The target's only tryptophan sits in a loop beside a site built mostly from helices, where greasy side chains mingle with tyrosines and arginines. The target is an RNA polymerase sigma factor from Streptosporangiales, or possibly one domain of it, and the binder is a 63-residue minibinder.

Target sequence: MEVELLSIGEPGVRASVDVAAIFTAHQLGLVRLALMMVGDQATAEDVVQEAFARTHAGRKRLRDPDRAVAYVRSAVLNGCRSVLRRRVTAVRRAVPYEPPVWSAESAALVGEDRREVLVALRGLPRRQREALILRYYLELSDLEIAETMGIGASTARSTIARGLAALGRVLGEGGKA

Starting binder: SIKSKFLAVIAVLEYIVRILEQFLRAAASSDSDEVEELEEEIERTKKKIAELNAELDEYLKNQ

Here is the predicted structure of the unmutated complex.
Amino acid sequence: MEVELLSIGEPGVRASVDVAAIFTAHQLGLVRLALMMVGDQATAEDVVQEAFARTHAGRKRLRDPDRAVAYVRSAVLNGCRSVLRRRVTAVRRAVPYEPPVWSAESAALVGEDRREVLVALRGLPRRQREALILRYYLELSDLEIAETMGIGASTARSTIARGLAALGRVLGEGGKA
Amino acid sequence: SIKSKFLAVIAVLEYIVRILEQFLRAAASSDSDEVEELEEEIERTKKKIAELNAELDEYLKNQ
């Protein structure tokens, strides 16, 4: 079976999406997205590299470039979830893992007001943090967030609303101290 | 409340700026287009924060 040749050279059918072009255009933004999720650069780079490898392996099913970008983005998010899940398992056995971005040292470097924000963001369920980053960093629509996260559009909307409400409670109340 | 939502969105954007600035510092010795791209993204995001702060201030004046 010559899978790679078939995914490149299918005549008379819509050509496979150029994964290398997607990599060139999107890889840095996806590394930044992953960094925001997992908190350390080496892990973020590994997650993105694996996501592109998976996208290349499945590329003959990807005919629409916009669908291919959504597929890569979803693969990155799934990779981040796997990393975070493994860290939860390690917490149950031993000392909690805290990536450098989310660490107490990082919070101290940004000052007292910014520390409250970091604590609040670390306290969000992963789905809420994911949805907020997708909405405000990548500026995705509810439908795009839903596709990326593998949830319904109504669920994406409520997840964002709950994340904002949780942050607003901490930040609004903290300001009155 | 509406004030709390403004503050929450601003907080998310400030977090994004912080991460981008960390990435920029890691790339600072590079002469790549990456540094320019990061600086533009950071400035664009800071503009959104300023706009939201101004919008919040206007909202609070009208209460």

The structures and binding effects described here are computed predictions, and none has been measured. Each step makes one or more substitutions in the parent, the best binder so far, and is judged against it.

## Step 1: K48M

K48, in the binder's second helix, forms a salt bridge with target E139. What happens when methionine takes its place?

Result: The substitution is predicted to be very harmful, and the binder can no longer be placed with confidence. Methionine is long like lysine but uncharged, so the likely cause is the loss of a partner for the target's carboxylate.

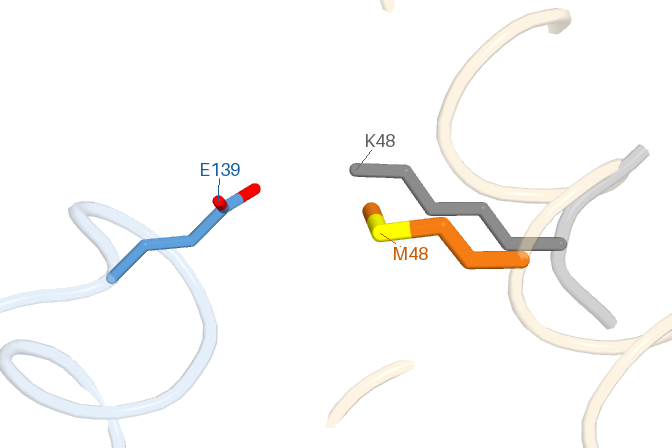
K48M beside target E139, with the old side chain in gray, the new one in orange and target residues in blue. Each close-up shows one of several predicted models, with close polar atoms joined by dashes; the text follows the consensus of the predictions, so the two can differ.

## Step 2: L38F

L38, also in the second helix, rests against target R32. How does an aromatic ring fare here?

Result: The variant is expected to be a weaker binder. F38 still meets R32, but the binder shifts, and its S4, A8 and I16 lose touch with target G168, L167 and Y136, respectively. The ring may fit only by displacing the rest of the interface.

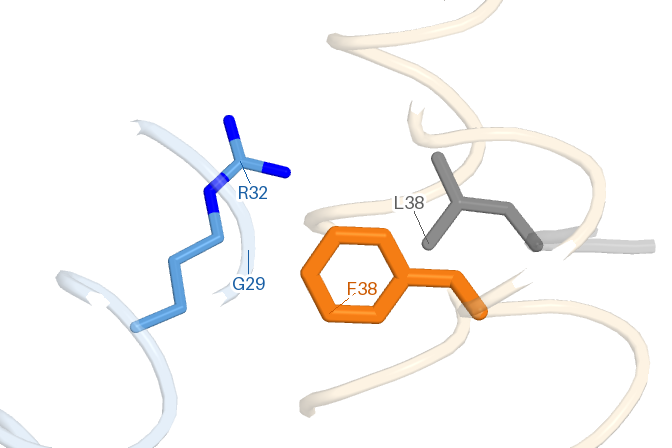
L38F with target G29 and R32.

## Step 3: S4M+I19L

In the first helix, S4 lies against target G168, while I19 contacts target L35, M36 and V101. What do methionine and leucine do in these places?

Result: The predicted effect is negative. M4 touches target L171 instead, and L19 keeps only M36. Binder F23 gains M36, but binder I16 and E34 lose target Y136 and L28. Poorer packing at position 19 is a plausible cause, though the substitutions cannot be separated.

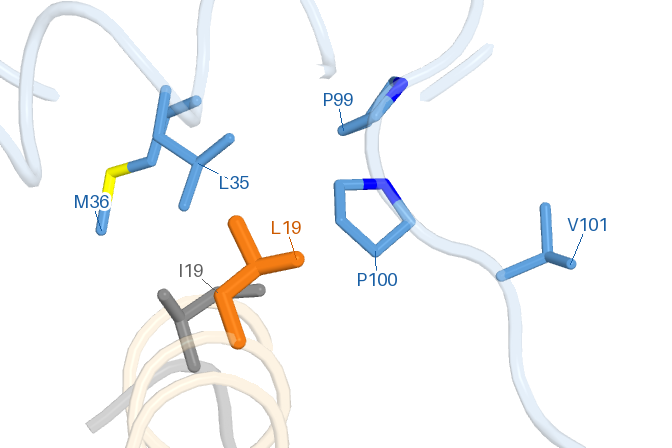
I19L with target L35, M36 and V101.

## Step 4: L38K

The parent still has L38 against target R32. What follows from putting lysine there?

Result: This is predicted to be harmful. K38 stays against R32, but the salt bridge from binder E37 to that arginine disappears. A positive charge next to R32 probably disturbs the pairing.

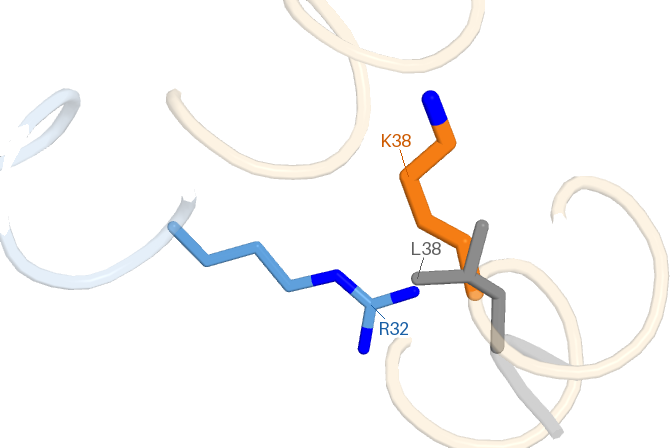
L38K beside target R32.

## Step 5: E34R+E41G

Along the second helix, E34 touches target L28 and E41 touches target Y137. How does the binder respond to arginine at the first site and glycine at the second?

Result: A much weaker binder is expected, with no reliable placement on the target. The pair removes acidic groups and adds a positive charge near target R32, and glycine may also loosen the helix. Either substitution could be responsible.

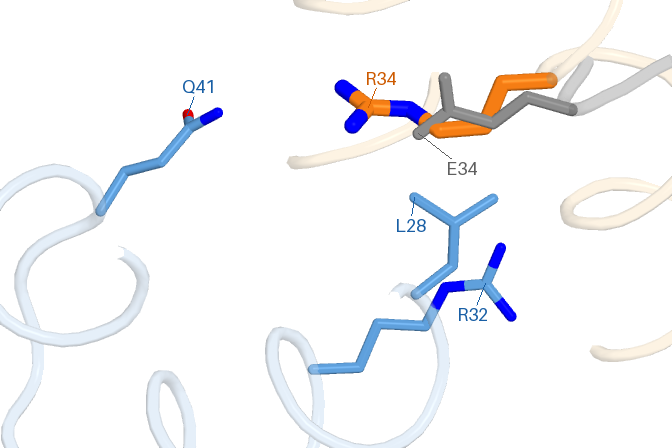
E34R, with the variant laid onto the earlier design's pose, near target L28, R32 and Q41.

## Step 6: S4R+L13A

S4 contacts target G168, and L13, further along the first helix, only grazes target Y136. What comes of lengthening one side chain and shortening the other?

Result: The pair is predicted to be harmless, with no real gain either. R4 touches target G168 and R169, while A13 makes no lasting contact. Both positions seem peripheral, although opposing effects could cancel.

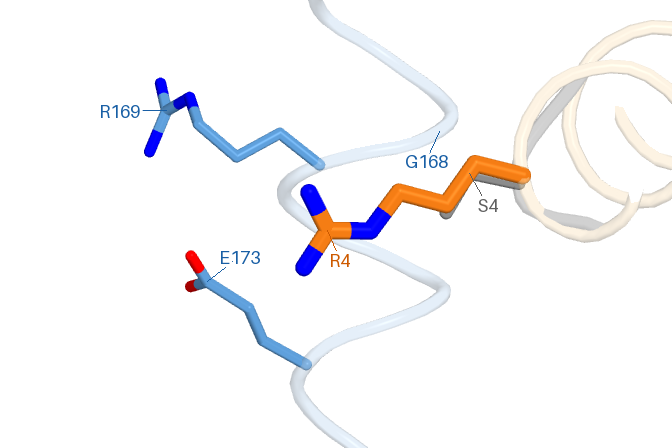
S4R with target G168, R169 and E173.

## Step 7: E14Q+E37D

E14, in the first helix, brushes target R114, and E37 makes a salt bridge with target R32. What if the first loses its charge and the second becomes shorter?

Result: The predicted effect is neutral. Q14 has no consistent contact, and D37 keeps the bridge to R32. Charge appears to matter more than length at position 37.

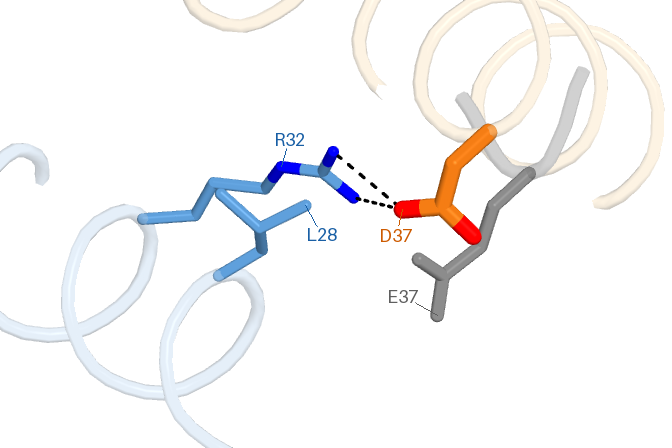
E37D with target L28 and R32.

## Step 8: L38Y

Tyrosine offers a ring and a hydroxyl where L38 meets target R32. How does it compare with leucine?

Result: The predicted effect is strongly negative, and the binder's position becomes uncertain. Taken with phenylalanine and lysine, this suggests that the spot suits a moderately sized, uncharged aliphatic side chain.

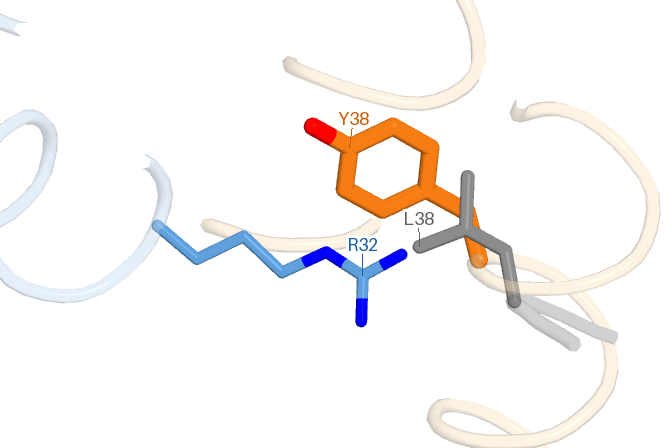
L38Y beside target R32.

## Step 9: I16N

I16, in the middle of the first helix, nestles against target M36, Y136 and Y137. What is the effect of asparagine, similar in size but polar?

Result: It is predicted to be very harmful, leaving no trustworthy model of the complex. An amide among these methionine and tyrosine side chains would probably shed water without finding enough hydrogen bonds in return.

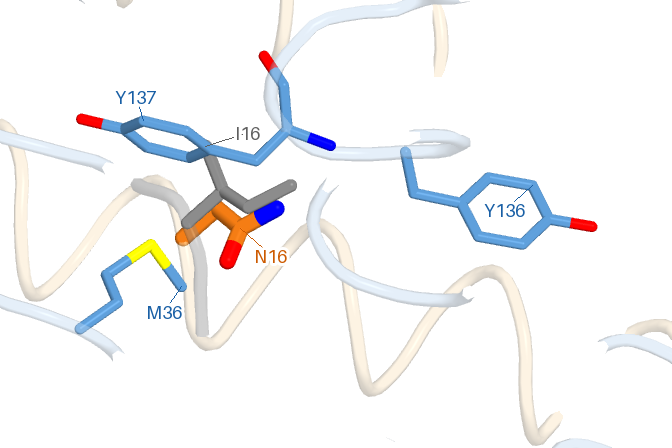
I16N with target M36, Y136 and Y137.

## Step 10: A26R

A26, late in the first helix, makes only glancing contact with target Q41. What does a long, charged side chain do here?

Result: The variant is expected to be a stronger binder and becomes the parent. R26 touches target L35 and Q41 only lightly. Its reach may help at this polar edge, but such faint contacts do not explain the gain.

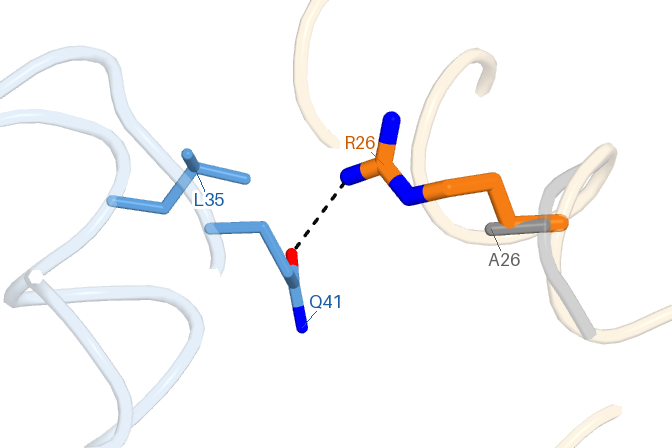
A26R with target L35 and Q41.

## Step 11: V12T

V12, in the first helix, sits against target L132 and Y136. Threonine has nearly the same shape, with a hydroxyl in place of a methyl. How does the exchange play out?

Result: The predicted effect is large and negative, and no dependable binding arrangement emerges. Since shape hardly changes, the likely problem is a polar group in a hydrophobic pocket.

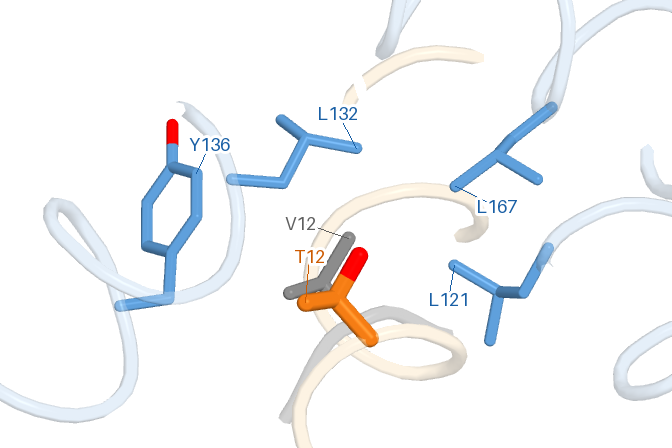
V12T with target L121, L132, Y136 and L167.

## Step 12: Y15M

In the current parent, Y15 of the first helix hydrogen-bonds to target W102 and to the backbone of target M36, and lies against target L118 and L121. What does methionine make of this setting?

Result: The variant is expected to be a far weaker binder. M15 touches W102 and L121 but loses the hydrogen bonds. Binder I16 and L20 also lose M36, and new contacts from binder R18, Q22 and F23 do not compensate. Tyrosine probably suits the site because its ring fills hydrophobic space while its hydroxyl satisfies polar partners.

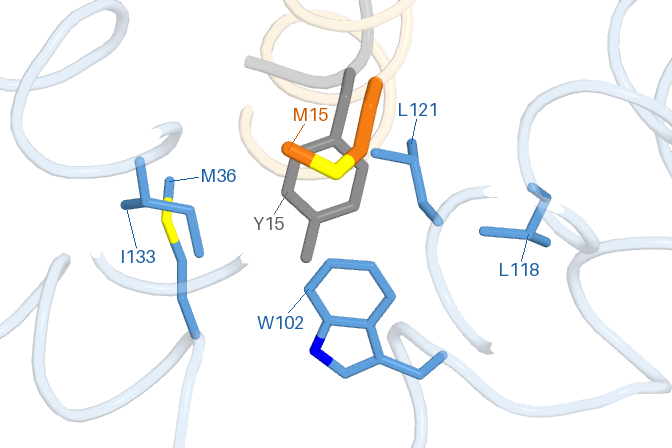
Y15M with target M36, W102, L118 and L121.

## Step 13: A8P

A8, early in the first helix, fits against target L164 and L167. What happens with proline?

Result: This substitution is predicted to be very harmful. P8 keeps the same neighbours, though binder S4 loses target G168. The contacts explain little, and the likelier cause is helix strain, since proline cannot donate a backbone hydrogen bond.

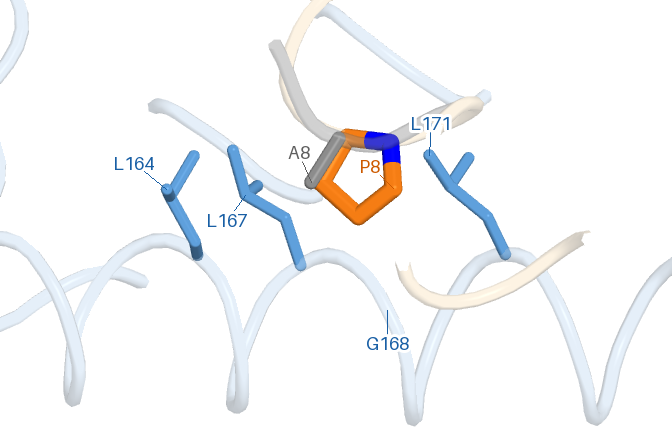
A8P with target L164, L167, G168 and L171.

## Step 14: R18K

R18, in the first helix, lies against target R114, bringing like charges close together. How does lysine perform here?

Result: A weaker binder is expected. K18 contacts target V110 instead of R114. It may give up arginine's packing while still holding a positive charge in an unfavorable neighbourhood.

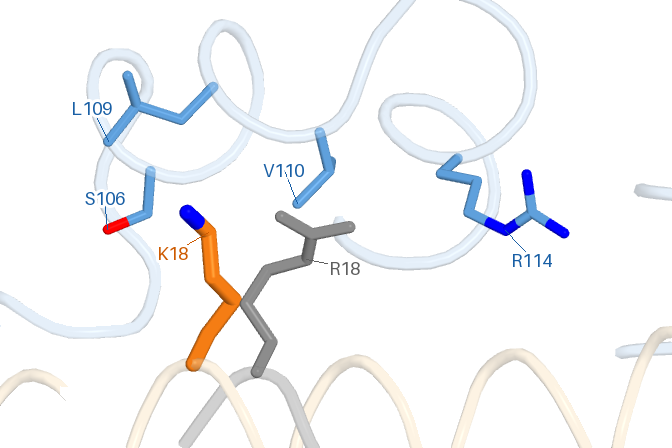
R18K with target V110 and R114.

## Step 15: L13K

In this parent, L13 rests on target Y136, with target E139 nearby. What does lysine bring?

Result: The predicted effect is negative. K13 only skims Y136 and E139, forming no salt bridge. Binder S4 gains target E173, but binder L20 loses target R32 and M36, and binder F23 loses target Q41. Alanine was tolerated here alongside S4R, so the added charge or length seems more to blame than the missing leucine.

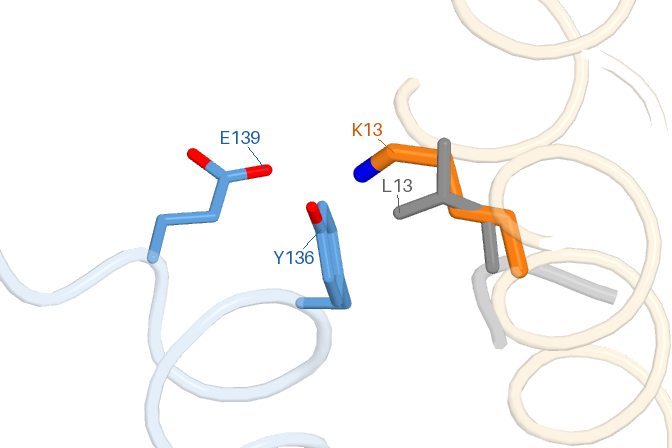
L13K with target Y136 and E139.

## Step 16: R18I

R18 still sits against the like charge of target R114. How does isoleucine, branched and nonpolar, fare in its place?

Result: It is predicted to be helpful and is carried forward. I18 contacts target V110 and R114, and binder E21 now forms a salt bridge with R114. Binder R25 gains target L109, while binder L20 and F23 lose target R32 and Q41. Unlike lysine, isoleucine removes the repulsion, which probably leaves R114 free to pair with an acid.

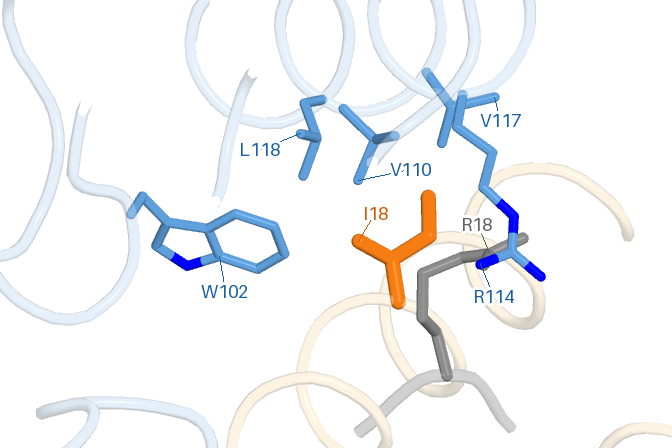
R18I with target V110, R114, V117 and L118.

## Step 17: S4G+I19M

S4 lies against target G168, and I19 now contacts only target M36. What is the combined effect of glycine and methionine?

Result: The predicted effect is positive, and this variant becomes the parent. G4 scarcely meets G168, while M19 spans target M36, V101 and W102. Binder Y15 regains its hydrogen bonds to W102 and the M36 backbone, and binder L20 recovers target R32, though binder R25 loses target L109. Flexible methionine may reach the loop better than isoleucine or leucine does, but the credit belongs to the pair.

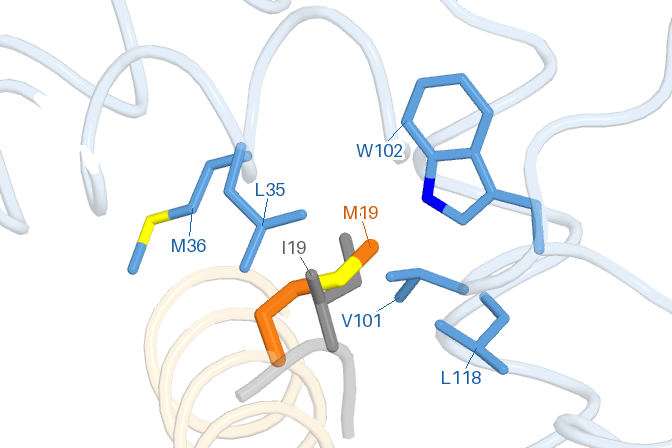
I19M with target M36, V101 and W102.

## Step 18: R26T+E41L

R26 now hydrogen-bonds to target Q41. Binder E41 forms a salt bridge with target R32 and both leans on and hydrogen-bonds to target Y137. What happens with threonine and leucine in their places?

Result: Together they are predicted to be harmless but no better, so the parent stays. T26 keeps the bond to Q41, while L41 makes only faint contact with R32 and Y137. Binder Y15 gains packing against target M36 and loses its bond to target W102. The polar contacts of E41 appear dispensable here, perhaps because binder E37 also pairs with R32.

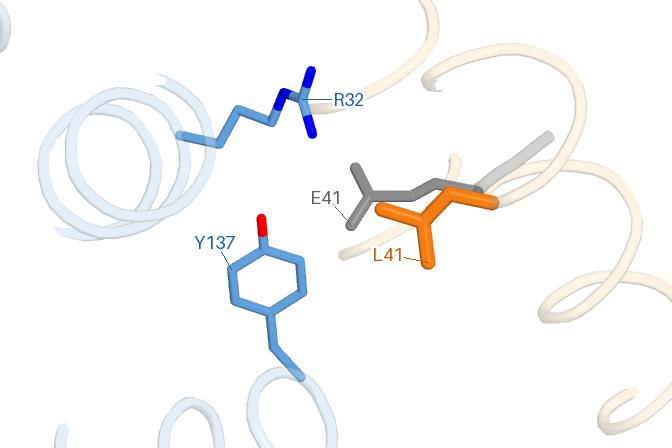
E41L with target R32 and Y137.

## Step 19: V17K+L38K

V17, in the first helix, lightly touches target R114, and L38 rests on target R32. How does the binder fare with lysine at both sites?

Result: It is expected to be a much weaker binder. It shifts on the target, and neither lysine holds a contact. Binder Y15 loses its bond to target W102, binder I18 loses target V117, and the bridge from binder E37 to R32 breaks. Repulsion from the target's arginines is a likely cause. L38K alone was already unfavorable in an earlier parent, and the share due to V17K is unknown.

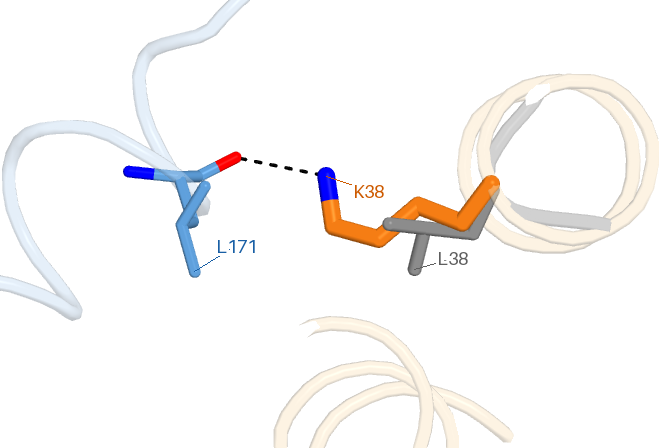
L38K, with the old binder laid onto the new pose and target L171 drawn.

## The resulting design

The best design is the one from step 17, carrying S4G+R18I+I19M+A26R. It is expected to be a much stronger binder than the starting design, and its interface is modelled with confidence.

Final binder: SIKGKFLAVIAVLEYIVIMLEQFLRRAASSDSDEVEELEEEIERTKKKIAELNAELDEYLKNQ

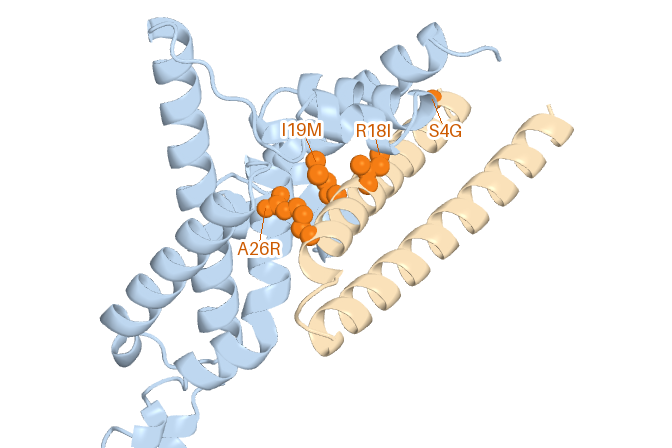
The whole final complex, with the target in pale blue, the binder in pale orange and the side chains that differ from the start as orange spheres.

## What this target wants

The predictions favor a hydrophobic face on the binder's first helix. Small A8 fits against target L164 and L167, V12 against target L132 and Y136, and I16 against target M36, Y136 and Y137. Position 15 favors tyrosine, which combines packing on target L118 and L121 with hydrogen bonds to target W102 and the M36 backbone. Binder V9, A11, L20 and F23 extend this face but were never varied.

Position 18 favors a nonpolar side chain beside target R114, with binder E21 supplying the opposite charge. Methionine at 19 reaches the tryptophan loop, although it was tried only together with glycine at 4. At 26, arginine is favored over alanine, and threonine can also bond to target Q41.

On the second helix, the predictions favor an acid at 37 and leucine at 38, both facing target R32, and lysine at 48 facing target E139. They disfavor polar side chains at 12 and 16, proline at 8, aromatic rings at 38, an uncharged replacement such as methionine at 48, and lysine at 13, 18 or 38.